Replacements in a minibinder against a ketosteroid isomerase-like protein

The target is a ketosteroid isomerase-like protein from Sphingomonas.

Target sequence: MNKLTNWTRGAAAGTMALLLMTAVPAQAADNPQVSAEIMALARAQWAAEIAGAPIAQQNASMAEDYTEFNGDFPTLLVGKAMAMRMGDVALNDKAMFSDMQNPRVQTYGDTAILTYNFAGLRRAADGKVAPSLAKSSRVYVKQNGKWMMVHANFATIDSGH

Starting binder, the initial baseline: SRFRVSPRFFRKILKLYREVRRAVRREFASLGGSFSEEEESRVLLVAFNKAMEPLLDEEKKEQ

Backbone model:
Amino acid sequence: MNKLTNWTRGAAAGTMALLLMTAVPAQAADNPQVSAEIMALARAQWAAEIAGAPIAQQNASMAEDYTEFNGDFPTLLVGKAMAMRMGDVALNDKAMFSDMQNPRVQTYGDTAILTYNFAGLRRAADGKVAPSLAKSSRVYVKQNGKWMMVHANFATIDSGH
Amino acid sequence: SRFRVSPRFFRKILKLYREVRRAVRREFASLGGSFSEEEESRVLLVAFNKAMEPLLDEEKKEQ
């Protein structure tokens, strides 16, 4: 009985708050300064990865409550700690090259969505080099003056059968 | 993420997911149906992310 009553109050309050937040239409906007800043964060992360920096450094702009879709985790991955642990057990290959193609940043106040086509090259432990391709989305929120990644979807593209 | 796990480990992840999903669905069915789809989904996400911890521990030891 308490669940249904509380749920109804919560739903009504949530609906009113949403209506107030949409009193001014939120639109995607091109913001060159934010776009440059967001793309630089992604490129810095890849540069750290290519340089072999510690995994914590590679994920310095990741929020603690980060969530992710990727090709290895069948549900939403929840938490920076889980993302780091998945990275730690990944194949021992080395990123040699990472490129952001067709980037776009949609900015909504303190929220920014970066989308791009990822094109990279990785060297396996046995020396074989293979492409790494994906359609990627990253969501950043400005927290305490810093853009933090709160969500990503890395939709891996199979370049063959 | 651009990281990729081994095909062997990927199969273990998928097996674990199917087992956890089945267990969560069975538990919710036994409760008589007053819970929303959204509540079941939240439990599945928490349960699977938690179940991955010992699987990752095991994989790290094997590397």

All structures and binding effects described here are computed predictions, not measurements.

The first trial is F10L+N49D, and relative to the baseline, predicted binding deteriorates. In the binder's second helix, Asn49 sits against target Phe73 and Val78 and hydrogen-bonds to the backbone of Leu76 and Val78. Aspartate, which lacks the amide's hydrogen-bond donor, loses those bonds and only grazes the patch. In the first helix, Leu10 touches target Asp72 as Phe10 does. The lost bonds are a plausible cause, but either replacement could contribute.

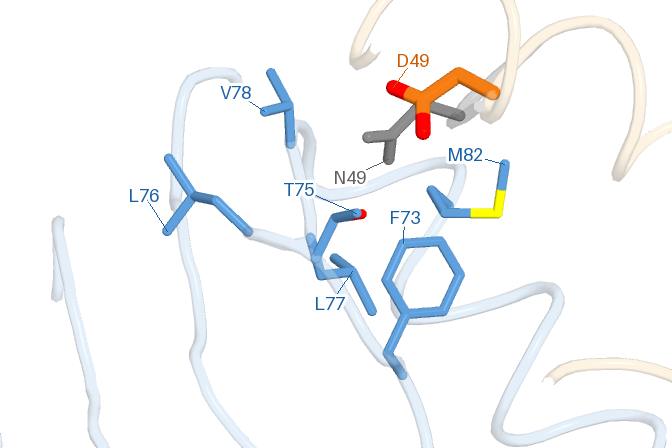
N49D near target Phe73, Leu76 and Val78, with the old side chain in gray, the new one in orange and target residues in blue. Here and below, any dashes link polar atoms that lie close in one sampled model; the text counts only contacts that most of the models share.

Our model suggests that I13S greatly hinders recognition of the target. Serine still reaches target Pro74 from the first helix, but binder Tyr17 loses that proline and binder Met52 loses target Met82. A small polar side chain probably leaves this hydrophobic region underfilled.

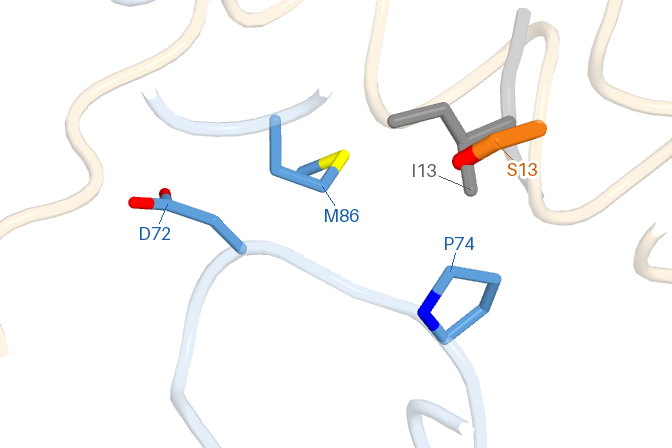
I13S beside target Asp72, Pro74 and Met86.

Here's the takeaway for M52R: predicted binding deteriorates sharply. In the baseline, Met52 on the second helix lies against target Phe73 and Met82. The variant cannot be placed reliably, so its contacts are unknown, but burying a charge among these nonpolar side chains is likely to be costly.

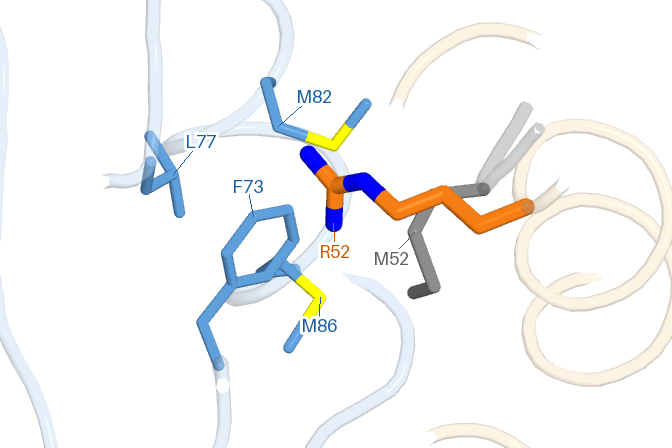
M52R laid onto the baseline pose, near target Phe73, Met82 and Met86.

V5I appears to impair modelled binding severely. Val5, in the binder's N-terminal loop, touches target Asp72 and hydrogen-bonds to it through its own backbone. Isoleucine keeps the touch and adds target Met86, but the bond disappears, the binder shifts, and its Asn49 loses contacts with target Phe73, Leu76 and Val78. There may be too little room here for even one extra carbon.

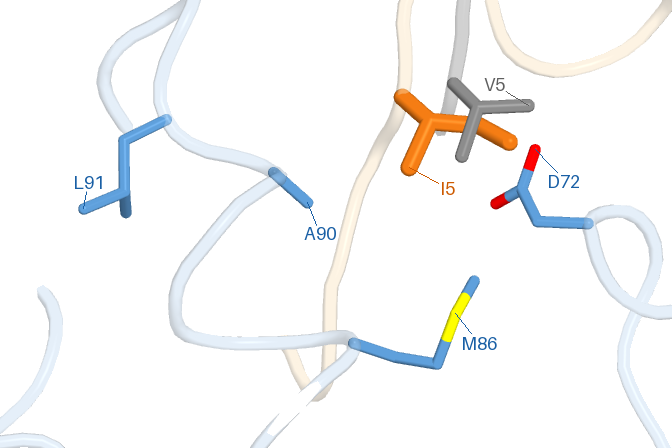
V5I among target Asp72, Met86, Ala90 and Leu91.

Following R4A+E59V, the target is expected to be bound about as well as by the baseline, so neither replacement is kept. Binder position 4 trades a backbone hydrogen bond with target Leu91 for one with Asp72. Late in the second helix, Val59 rests on target Val89 as Glu59 does. Neither original charge seems essential, which fits contacts made through backbone and packing.

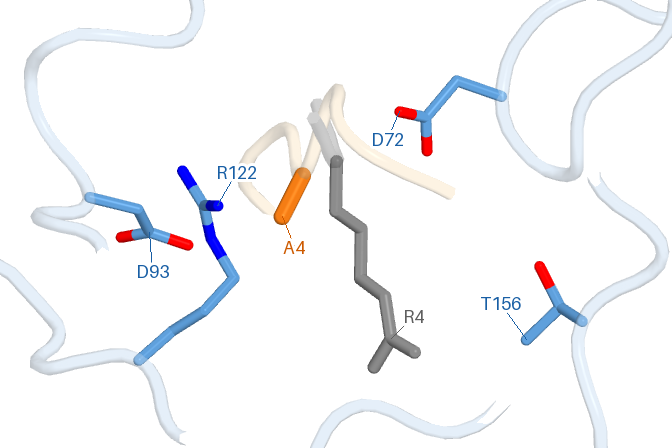
R4A with target Asp72, Asp93 and Arg122.

Next comes R2N, for which predicted binding falls below the baseline. Arg2 in the binder's loop only brushes target Gln45, Glu49, Arg122 and Ser132, whereas asparagine settles against Phe154. These contacts do not explain the decline.

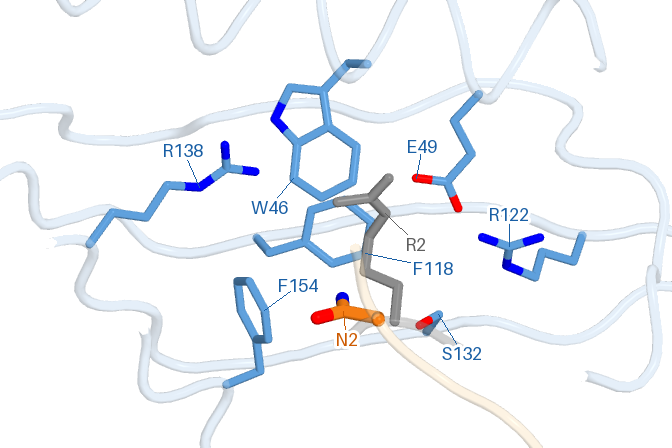
R2N with target Glu49, Arg122, Ser132 and Phe154.

The model suggests that F48K+E59R strongly hinders recognition. In the baseline, the ring of Phe48 on the second helix covers target Phe73, Pro74 and Thr75, while binder Glu59 meets target Val89. No dependable arrangement emerges for the variant. Losing the ring is a reasonable suspect, though this trial cannot separate the replacements.

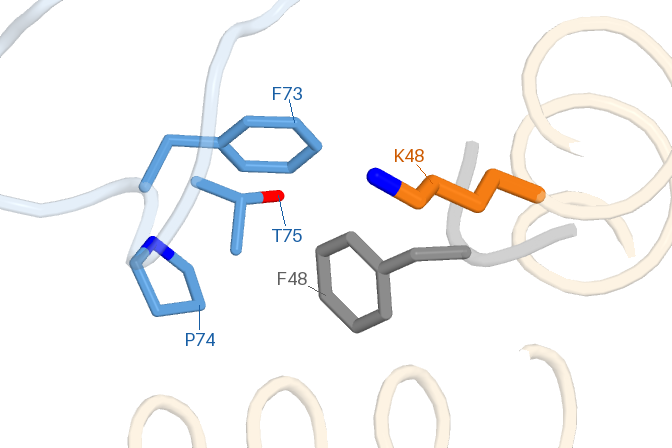
F48K beside target Phe73, Pro74 and Thr75.

For F3E, the takeaway is a large drop in predicted binding. Phe3 in the binder's loop lies against target Gly87 and Ala90, and with glutamate the binder's position becomes uncertain. Presumably a carboxylate cannot stand in for the ring's broad nonpolar surface.

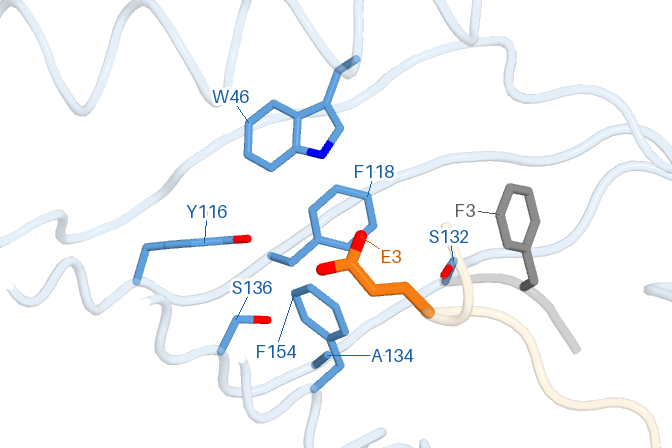
F3E laid onto the baseline pose, with target Trp46, Tyr116, Phe118 and Phe154.

R4Y appears to weaken computed binding greatly. Binder Arg4 pairs its backbone with that of target Leu91, while the tyrosine variant has no trustworthy placement. Since alanine is tolerated here alongside E59V, the trouble is more likely the bulky ring than the missing charge.

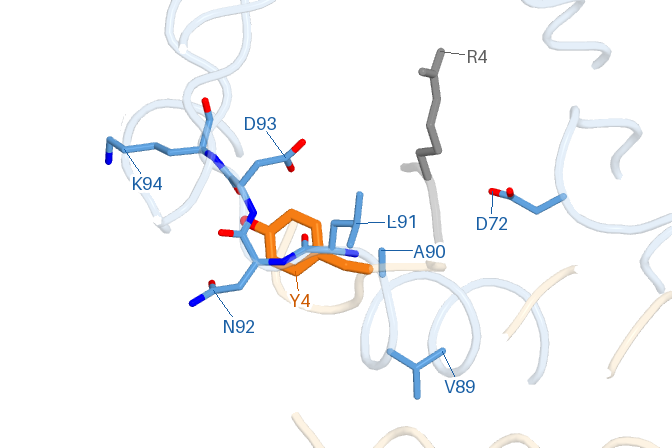
R4Y laid onto the baseline pose, near target Asp72, Leu91 and Asp93.

Following D57E, the target is predicted to be bound less well. Asp57 on the binder's second helix forms a salt bridge with target Arg85. Glutamate makes no lasting contact, although binder Glu53 takes up a bridge to that arginine. With the charge unchanged, the shorter side chain probably just positions it better.

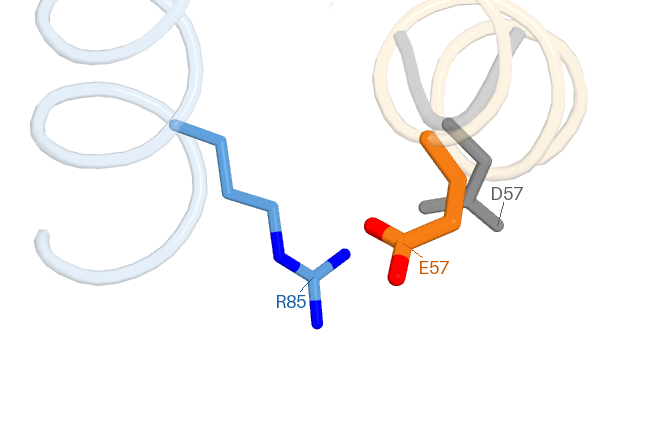
D57E with target Arg85.

The next trial is F9I, and predicted binding ends up far below the baseline. Phe9 in the binder's first helix leans on target Val89, and the variant cannot be positioned with confidence. Hydrophobicity alone seems insufficient, perhaps because isoleucine lacks the ring's reach and flat face.

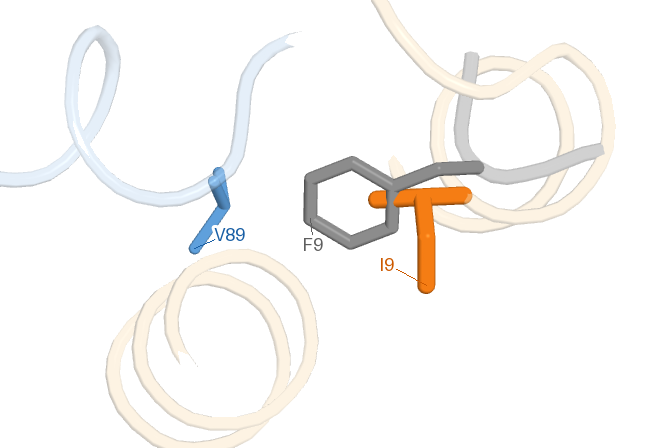
F9I laid onto the baseline pose, beside target Val89.

Our model suggests that F10V hinders recognition severely. Valine still touches target Asp72, while binder Val5 gains target Val89 and binder Asn49 loses target Phe73. Such modest changes hardly explain so large a drop, though valine's poor helix-forming tendency may contribute.

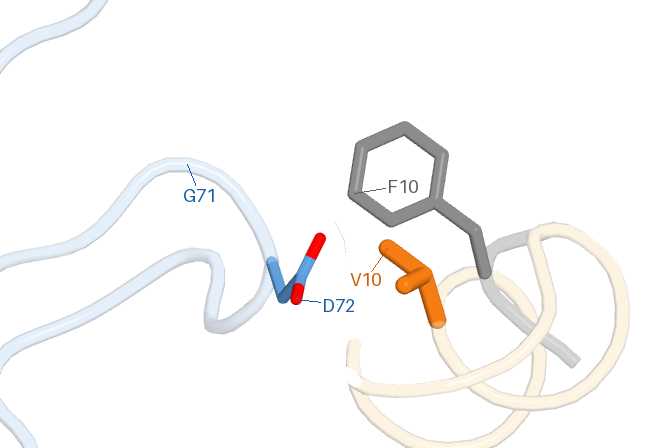
F10V beside target Gly71 and Asp72.

Here's the takeaway for Q63R: predicted binding improves, and this variant replaces the starting design as the baseline. At the binder's C-terminus, glutamine touches target Val89 and hydrogen-bonds to its backbone. Arginine does the same and also bonds to the backbone of Ala90, although binder Lys60 stops packing against target Asp88. A longer side chain rich in donors plausibly suits the backbone carbonyls exposed where this target helix ends.

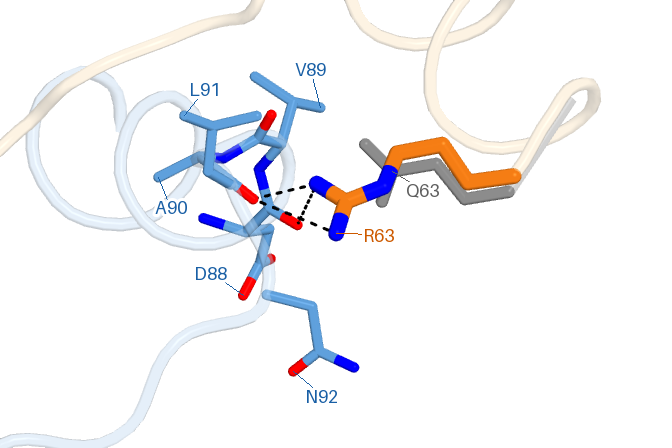
Q63R near target Asp88, Val89 and Ala90.

N49Q appears to leave modelled binding about the same and is not adopted. Glutamine keeps target Phe73 and Val78, including the bond to the Val78 backbone, and reaches Met82 while giving up the Leu76 bond. Elsewhere, binder Glu53 gains a bridge to target Arg85, but binder Leu14 and Met52 lose target Pro74 and Met82, respectively. The gains and losses seem to cancel.

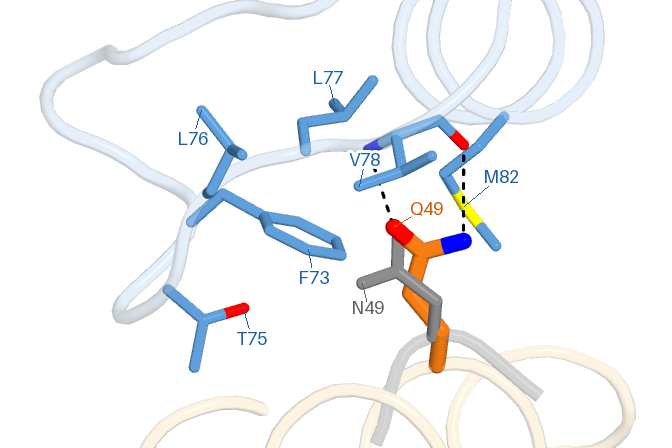
N49Q with target Phe73, Leu76, Val78 and Met82.

Following N49I, the target is expected to be bound worse than by the baseline. Isoleucine retains only target Phe73, and its side chain cannot hydrogen-bond to the strand at Leu76 and Val78. Binder Leu45 picks up target Val78, evidently without making up the difference. Together with the aspartate and glutamine results, this suggests that position 49 needs an amide.

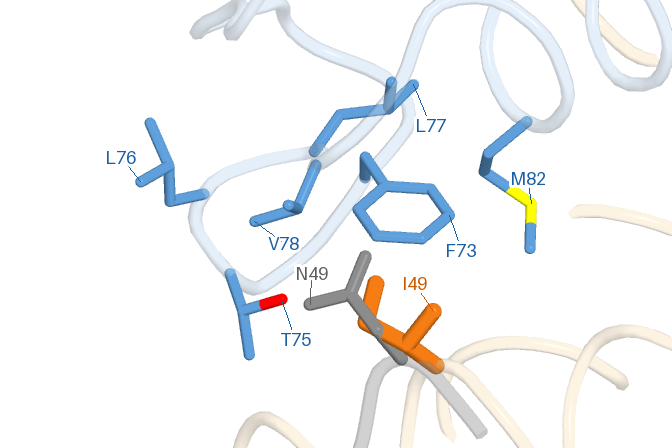
N49I with target Phe73, Leu76 and Val78.

Next is F10R, where predicted binding improves on the baseline, so it is carried forward with Q63R. Phenylalanine merely rests against target Asp72, whereas arginine forms a salt bridge with it and hydrogen-bonds to the backbone of Gly71. Binder Phe3 also leaves target Gly87, touching Leu77 and using its own backbone to bond to Asn70, and binder Leu45 gains target Val78. Arginine likely gives this acidic loop a partner that phenylalanine, leucine and valine cannot supply.

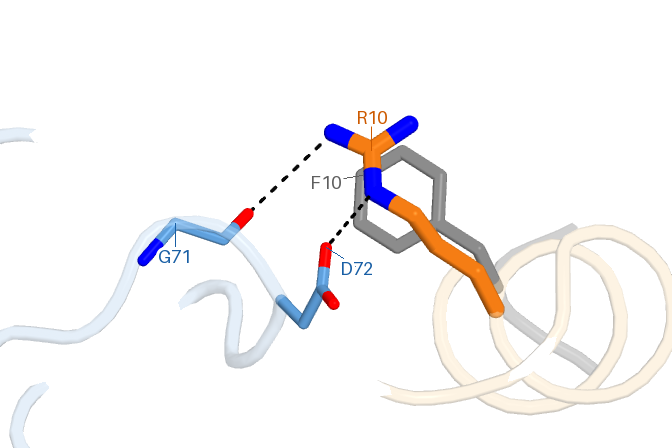
F10R beside target Gly71 and Asp72.

The model suggests that L56Y greatly hinders recognition. From the binder's second helix, Leu56 fits against Met82, Arg85, Met86 and Val89 along a target helix. Tyrosine loses Met82, and despite some new packing elsewhere, binder Phe3 comes away from target Asn70 and Leu77. The larger ring with its polar tip probably fits poorly and disturbs its neighbors.

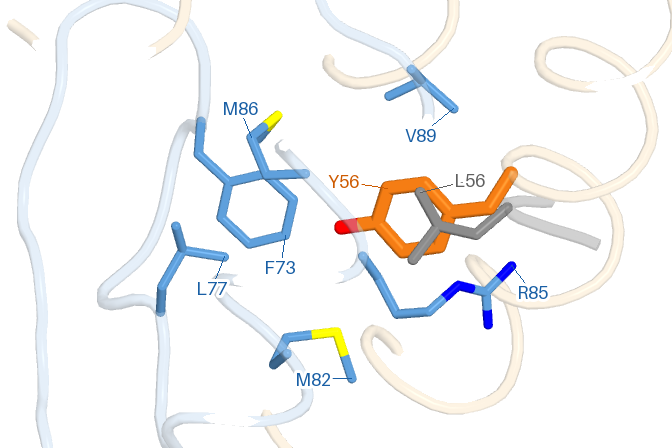
L56Y among target Met82, Arg85, Met86 and Val89.

The takeaway for F48L is that predicted binding deteriorates. Leucine keeps target Phe73 but no longer covers Pro74 or Thr75. Next door, binder Asn49 gains target Met82 but loses its Leu76 bond and its packing with Phe73 and Val78. In line with the lysine variant, the ring seems necessary to span this loop fully, and it may steady the adjacent amide.

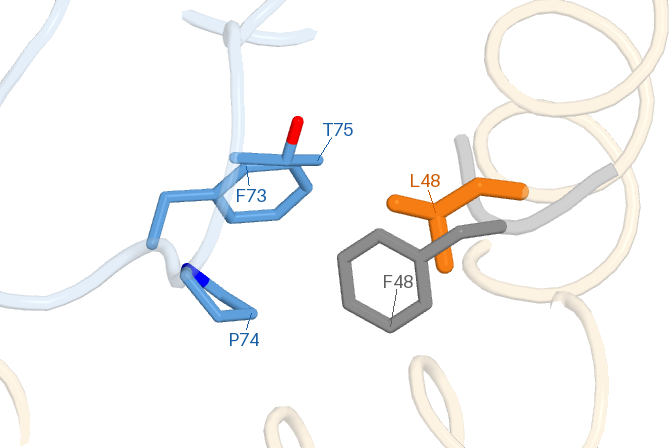
F48L beside target Phe73, Pro74 and Thr75.

L45I+N49Q appears to improve computed binding, and both replacements are kept. On the second helix, Leu45 touches target Leu76 and Val78, while Ile45 touches only Val78. Binder Gln49 again trades the bond to target Leu76 for contact with Met82. Binder Arg10 adds packing against target Asp72, whereas binder Phe48 loses target Thr75 and binder Met52 loses target Phe73 and Met82. N49Q alone is neutral on an earlier baseline and L45I is never tried alone, so the gain cannot be assigned to either, nor do the contacts clearly explain it.

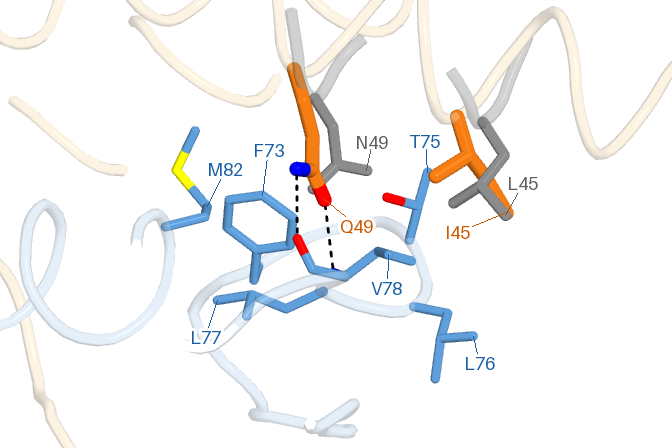
L45I+N49Q near target Phe73, Leu76, Val78 and Met82.

The best design overall carries F10R+L45I+N49Q+Q63R. It is predicted to bind far better than the starting design, and its interface is modelled with confidence.

Final binder: SRFRVSPRFRRKILKLYREVRRAVRREFASLGGSFSEEEESRVLIVAFQKAMEPLLDEEKKER

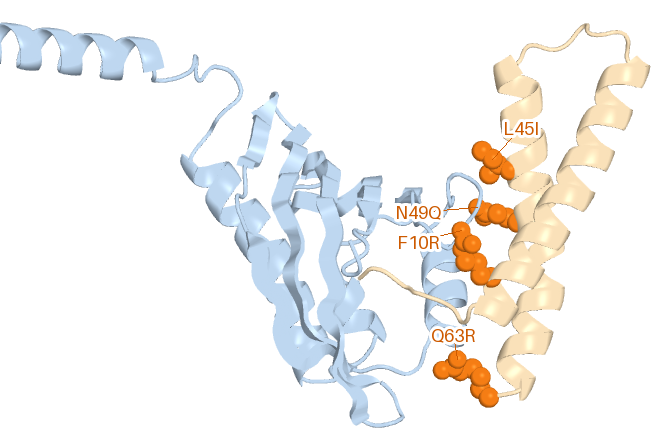
The whole final complex, with the target in pale blue, the binder in pale orange and the side chains changed by F10R+L45I+N49Q+Q63R as orange spheres.

For this target, the predictions favor closely fitted nonpolar side chains over the loop from Phe73 to Thr75 and the helix face from Met82 to Val89. On the binder, that means phenylalanine at positions 3, 9 and 48, valine at 5, isoleucine at 13 and leucine at 56. Around this core, they favor polar groups with specific partners: Arg10 for target Asp72 and the Gly71 backbone, Asp57 for target Arg85, and Arg63 for the target backbone near Ala90. Binder position 49 does best with an amide that can bond to the target strand at Val78, and glutamine paired with Ile45 is the preferred combination.

The predictions disfavor glutamate at binder position 3, arginine at 52, serine at 13, a purely nonpolar side chain at 49 and tyrosine at 4 or 56. They also prefer arginine to asparagine at 2, for unclear reasons. Even the conservative replacements V5I, F48L and D57E lower predicted binding, so a side chain here seems to need a suitable length and shape as well as suitable chemistry.